# Minibinder variants against a bacterial PilZ domain-containing protein

The target was a bacterial PilZ domain-containing protein.

Target sequence: MSKIEKRKHHRIDSLNLSYLCVNENNEVVKQGMGRTLNVSESGILLETVFPLKKNLSLSISIGLEDDLVDIQGKVIHCRTGQKKRFETGIEFVDINKAALVILQRFVDFFLKSQKSV

Starting binder: PSKIEKIIISKVRERVGEEYIRRFFRPIRFAAQVLDRIEGFSPEEKKKEKEEAMENLTFFINAYIDKLPEDDKENKKALQTLLDILFEVIRQ

All structures and effects described here are computed predictions, plausible but untested by experiment.

## Side chains on helices 2 and 3

The first mutant changed binder phenylalanine 25 to glycine, removing a helix 2 ring that rested on target Leu68. It ranked lower than the start, which remained the working design. The binder could not be placed reliably. Glycine probably both gave up a nonpolar contact and loosened the helix.

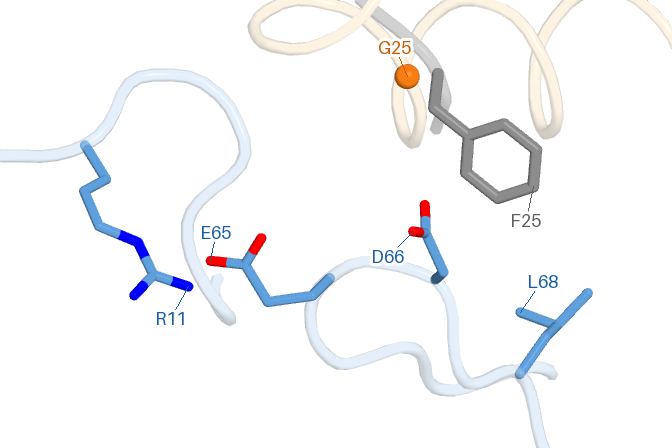
Phenylalanine 25 to glycine, with the old residue in gray, the new in orange, and target Arg11, Glu65, Asp66 and Leu68 in blue. These views use one predicted model apiece and draw its polar contacts as dashes; the text goes by what most predictions agree on, which may be fewer bonds.

On helix 3, phenylalanine 60 to arginine replaced a ring lying across target Leu17, Met33, Gly34 and Arg35. This was predicted to impair binding severely and was dropped. No dependable pose emerged. A long, positive side chain may fit poorly on this partly nonpolar patch beside Arg35.

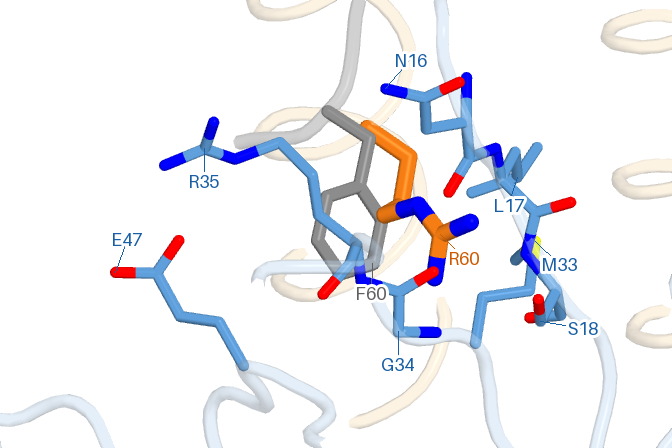
Phenylalanine 60 to arginine, overlaid on the earlier pose near target Leu17, Met33, Gly34 and Arg35.

Phenylalanine 24 to histidine altered a helix 2 contact with target Ile12. The mutant ranked lower, and its position on the target was uncertain. The more polar histidine ring was presumably a poorer partner for isoleucine, and Phe24 stayed.

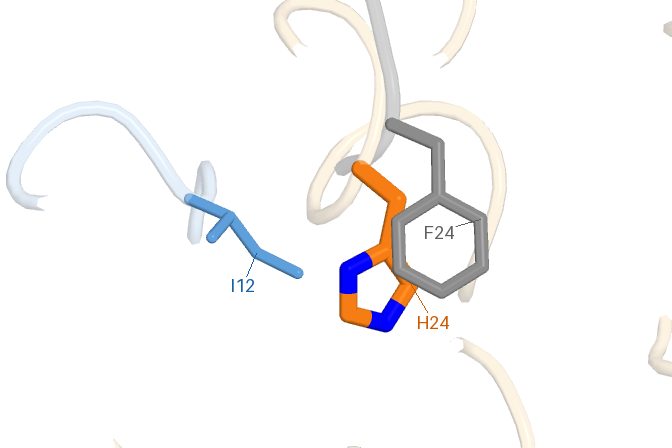
Phenylalanine 24 to histidine, overlaid on the earlier pose beside target Ile12.

Phenylalanine 59 to leucine changed the helix 3 residue touching target Glu47, Val49 and Arg85. Predicted binding fell sharply, and the mutation was discarded. With no trustworthy pose, the reason was tentative: leucine keeps the hydrophobicity but may lack the broad, flat face needed to span these side chains.

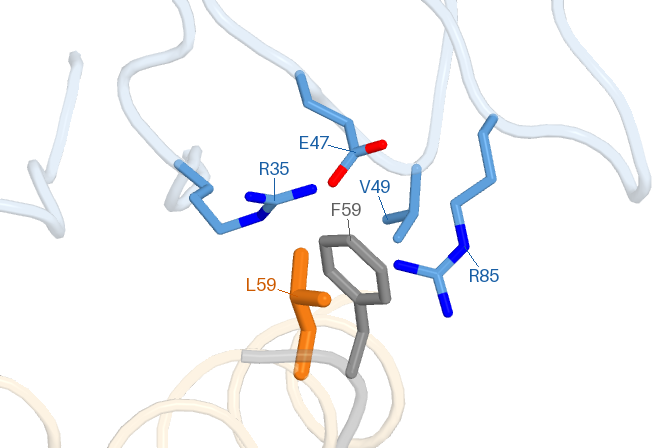
Phenylalanine 59 to leucine, with target Arg35, Glu47, Val49 and Arg85.

Glutamine 33 to glutamate put a charge where helix 2 leaned on target Tyr19. It was predicted to impair binding and was set aside. The complex was too uncertain to assign contacts. Since the two side chains are similar in shape, the cost of partly burying a charge was a plausible cause.

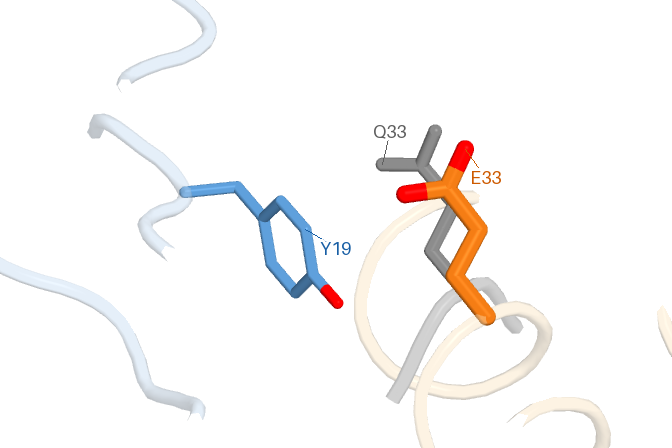
Glutamine 33 to glutamate, overlaid on the earlier pose beside target Tyr19.

Phenylalanine 60 to valine shortened the side chain facing target Leu17, Met33, Gly34 and Arg35. The modelled interface improved, and this mutant became the working design. Val60 kept Leu17 and Met33, while binder Asn56 gained a hydrogen bond to the Met33 backbone and binder Tyr64 lost contact with target Ser14. A compact side chain may have let the helix settle against the target strand.

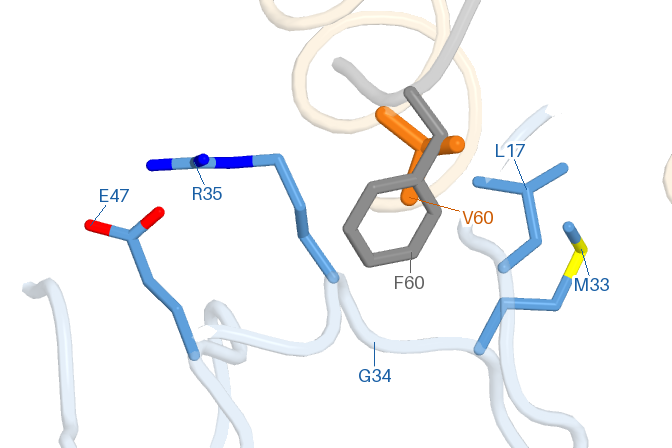
Phenylalanine 60 to valine, with target Leu17, Met33, Gly34 and Arg35.

## The patches around target Val49 and Leu68

A helix 3 double mutant combined glutamate 55 to tryptophan with phenylalanine 59 to tyrosine. Glu55 had grazed target Val49, and Phe59 had covered target Glu47, Thr48, Val49 and Arg85. The pair ranked far lower and was not kept. Tyr59 hydrogen-bonded to Glu47, but Trp55 found no lasting partner and the binder shifted. Either mutation could have disturbed the fit, despite the added bond.

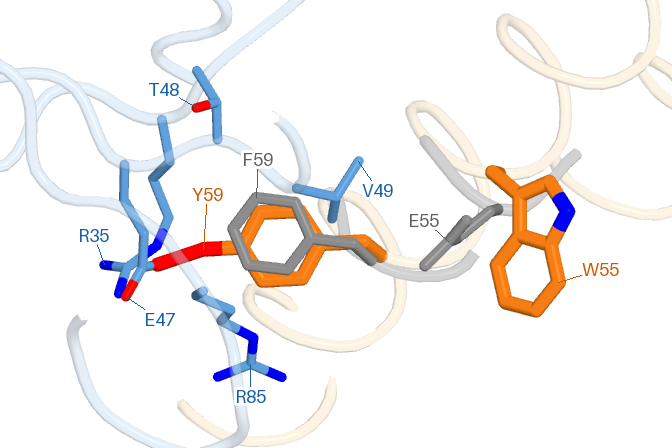
Phenylalanine 59 to tyrosine and glutamate 55 to tryptophan, with target Glu47, Thr48, Val49 and Arg85.

Arginine 26 to leucine replaced a helix 2 residue that only skimmed a patch including target Leu17, Gly63 and Leu68. The mutation was predicted to improve binding and was carried forward. Leu26 nestled against those residues and target Leu64. Binder Pro27 and Glu55 gained contacts with target Leu15 and Val49, respectively, although binder Val60 lost target Met33. Leucine probably suited this largely hydrophobic surface better than a charged group.

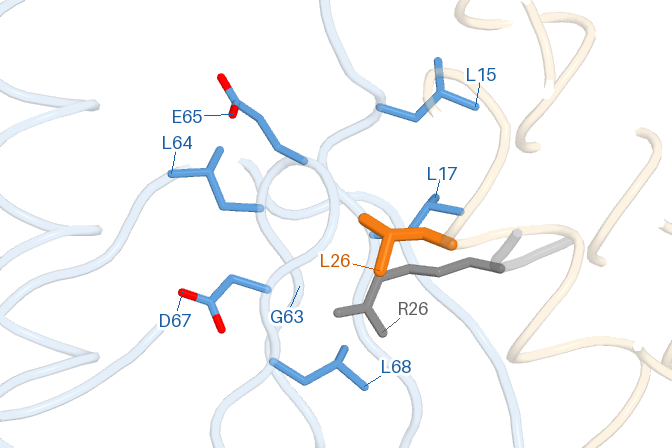
Arginine 26 to leucine, with target Leu17, Gly63, Leu64 and Leu68.

## Around the loop between helices 3 and 4

Aspartate 71 to proline changed a binder loop residue with no persistent target contact. The ranking was essentially unchanged, so the working design stood. Proline also stayed clear of the target, which likely explained the indifference.

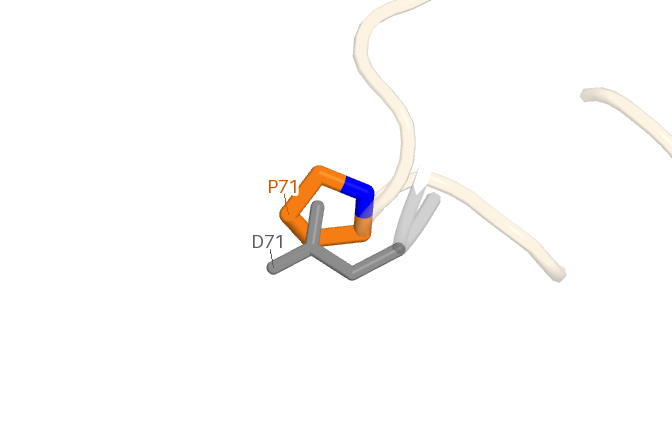
Aspartate 71 to proline, with the old binder overlaid on the new pose and no target residue near enough to draw.

Lysine 67 to glutamine came with glutamate 74 to lysine. Lys67, on helix 3, had sat near the likewise positive target Arg35, while Glu74, on helix 4, had no regular partner. Predicted binding stayed about level, and the pair was not adopted. Gln67 brushed Arg35 and Lys74 made no stable contact, so relieving the repulsion seemed to offer little.

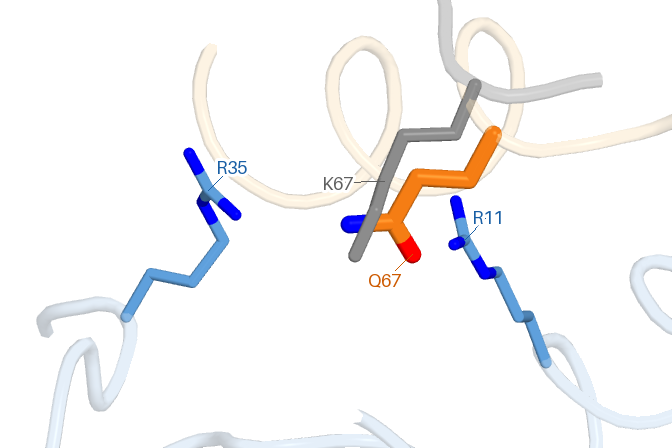
Lysine 67 to glutamine, with target Arg11 and Arg35.

Proline 69 to tyrosine enlarged a loop residue touching target His10. The mutant ranked about the same, and proline was retained. Tyr69 reached target Arg7 as well as His10, but extra contact at this probably flexible edge may be worth little.

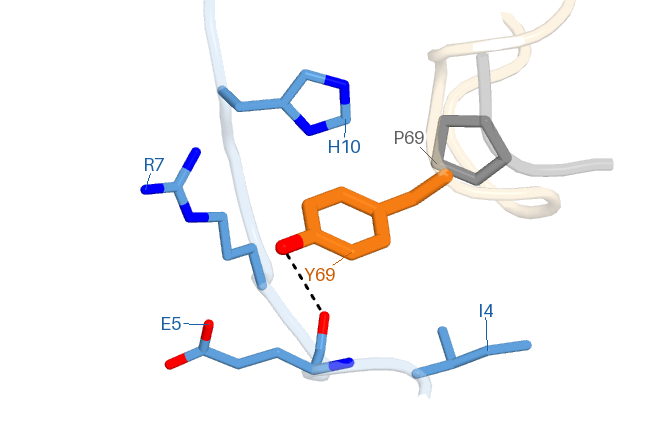
Proline 69 to tyrosine, with target Ile4, Glu5, Arg7 and His10.

## The helices facing the target's loops and strands

Arginine 22 to lysine was paired with asparagine 56 to lysine. Arg22, on helix 2, had formed a salt bridge with target Asp66, and Asn56, on helix 3, had touched target Met33 and Val49. The mutant ranked far lower and was dropped. It gave no reliable pose. A long, charged residue at 56 may have crowded the strand, though the change at 22 could also have contributed.

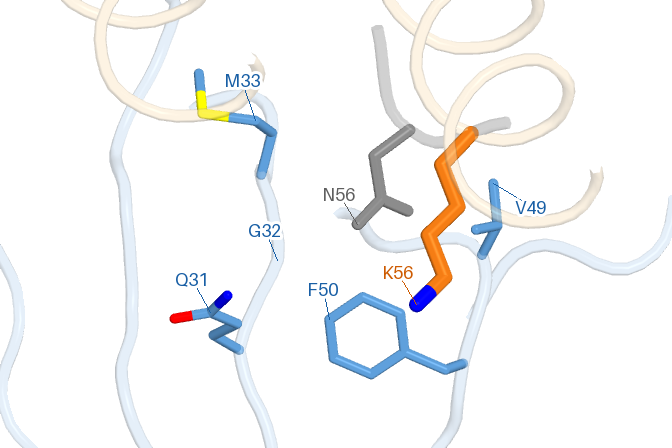
Asparagine 56 to lysine, with target Gly32, Met33, Val49 and Phe50.

Next came arginine 23 to serine on helix 2 with tyrosine 64 to aspartate on helix 3. Arg23 had been close to target Arg11, while Tyr64 had touched target Leu15 and hydrogen-bonded to the backbone of target Asn16. The modelled interface improved, and both mutations entered the working design. Ser23 lightly touched target Ile12, and Asp64 kept Leu15 while hydrogen-bonding to target Ser14. Binder Arg37 also gained a hydrogen bond to target Gln31, and binder Val60 met target Gly34. Reduced repulsion, the new bonds or both may have helped.

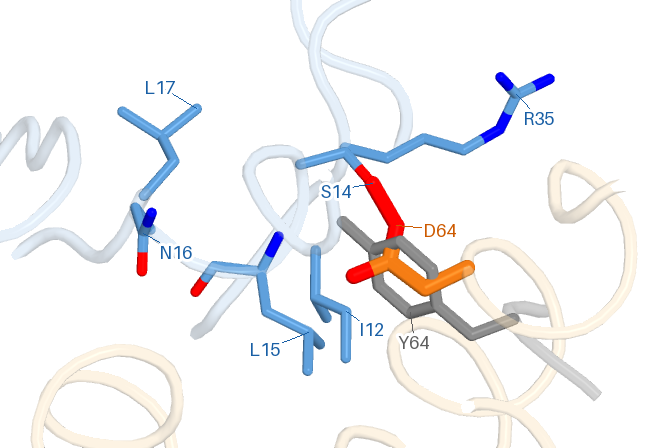
Tyrosine 64 to aspartate, with target Ser14, Leu15, Asn16 and Arg35.

Glutamine 33 to glutamate returned alongside valine 60 to leucine. Gln33 had made only glancing contact with target Gln31, and Val60 had rested on target Met33 and Gly34. The modelled interface deteriorated greatly, and neither mutation was kept. Yet Glu33 hydrogen-bonded to target Tyr19, Leu60 added target Leu17 and Arg35, and binder Glu49 formed a salt bridge with target Lys30. These contacts did not explain the result, although glutamate had already ranked lower alone and leucine may have been too bulky.

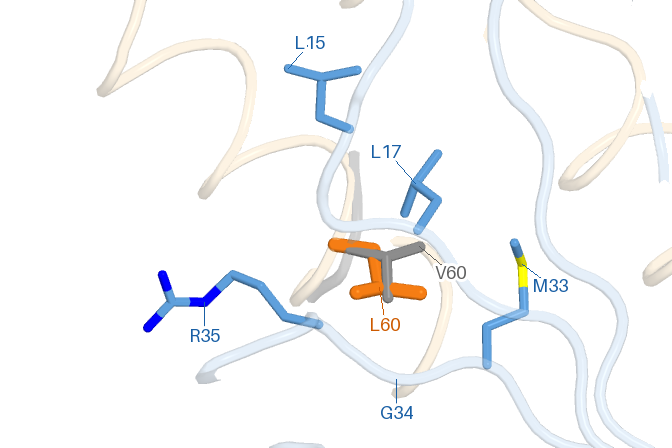
Valine 60 to leucine, with target Leu17, Met33, Gly34 and Arg35.

Glutamine 33 to methionine, at the fringe of target Gln31, was combined with glutamate 74 to aspartate, at a site without steady contact. Predicted binding hardly moved, leaving the working design as it was. Met33 hydrogen-bonded to Gln31 through its backbone, binder Asn56 reached target Val49, and Asp74 remained free. Neither new side chain appeared to add much.

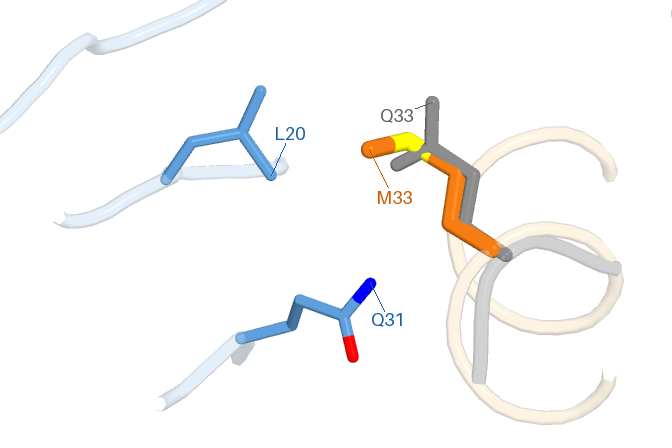
Glutamine 33 to methionine, with target Leu20 and Gln31.

Asparagine 56 to glycine accompanied valine 60 to phenylalanine. Asn56 had hydrogen-bonded to the backbone of target Met33, and Val60 had contacted target Met33 and Gly34. The pair was predicted to impair binding heavily and was discarded. Gly56 only grazed target Val49, while Phe60 spread onto target Asn16, Arg35 and Val49. The binder moved, and its Phe59 lost Arg35. The missing bond, a more flexible helix and the larger ring were all possible causes.

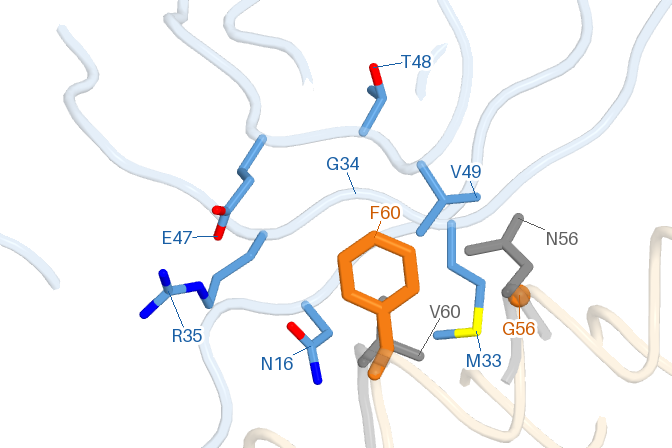
Valine 60 to phenylalanine and asparagine 56 to glycine, with target Asn16, Met33, Gly34, Arg35 and Val49.

Alanine 31 to leucine on helix 2 was made together with glutamate 74 to lysine on helix 4. Neither old residue had touched the target consistently. The mutant ranked higher and became the working design. Lys74 now lay against target His10 and binder Glu55 gained target Phe50, while Leu31 had no lasting target contact. Leucine may have steadied the binder's fold, but it was never tested alone, and Lys74 had earlier belonged to a neutral pair, so the credit remained unassigned.

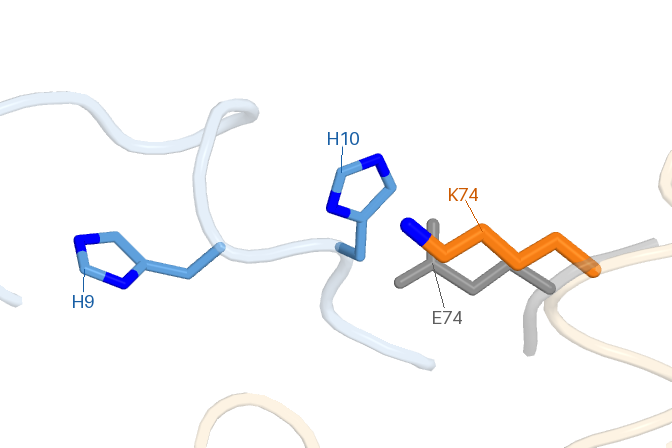
Glutamate 74 to lysine, with target His9 and His10.

## What the target wants from a binder

The best design ranked far higher than the start and carried Ser23, Leu26, Leu31, Val60, Asp64 and Lys74.

Final binder: PSKIEKIIISKVRERVGEEYIRSFFLPIRFLAQVLDRIEGFSPEEKKKEKEEAMENLTFVINADIDKLPEDDKKNKKALQTLLDILFEVIRQ

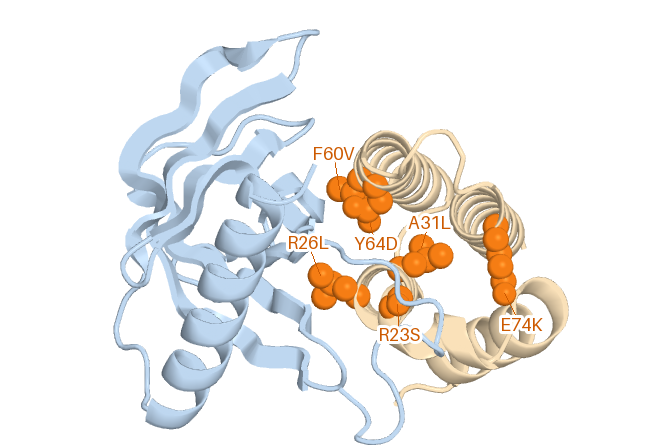
The final complex, with the target in pale blue, the binder in pale orange and side chains that differ from the start as orange spheres.

On helix 2, the predictions favored a hydrophobic face: Phe24 on target Ile12, and Phe25 and Leu26 on target Leu68. Binder Phe30 covered the target strand from Gln31 to Met33, though it was never varied. Salt bridges flanked these contacts in the final model, joining binder Arg22, Arg29 and Glu52 to target Asp66, Asp70 and Lys30, respectively.

On helix 3, they favored phenylalanine at 59 against target Val49 and Arg85, and a compact valine at 60 over target Met33 and Gly34. Short hydrogen-bonding residues also appeared to suit the target, with Asn56 at its Met33 backbone and Asp64 at its Ser14. That evidence came from paired mutations, as did the support for Ser23, Leu31 and Lys74.

The predictions argued against glycine at binder position 25, histidine at 24, glutamate at 33, leucine at 59, and bulky or positive side chains at 60. Mutations at loop positions 69 and 71 mattered little, and additional contacts alone did not ensure better predicted binding.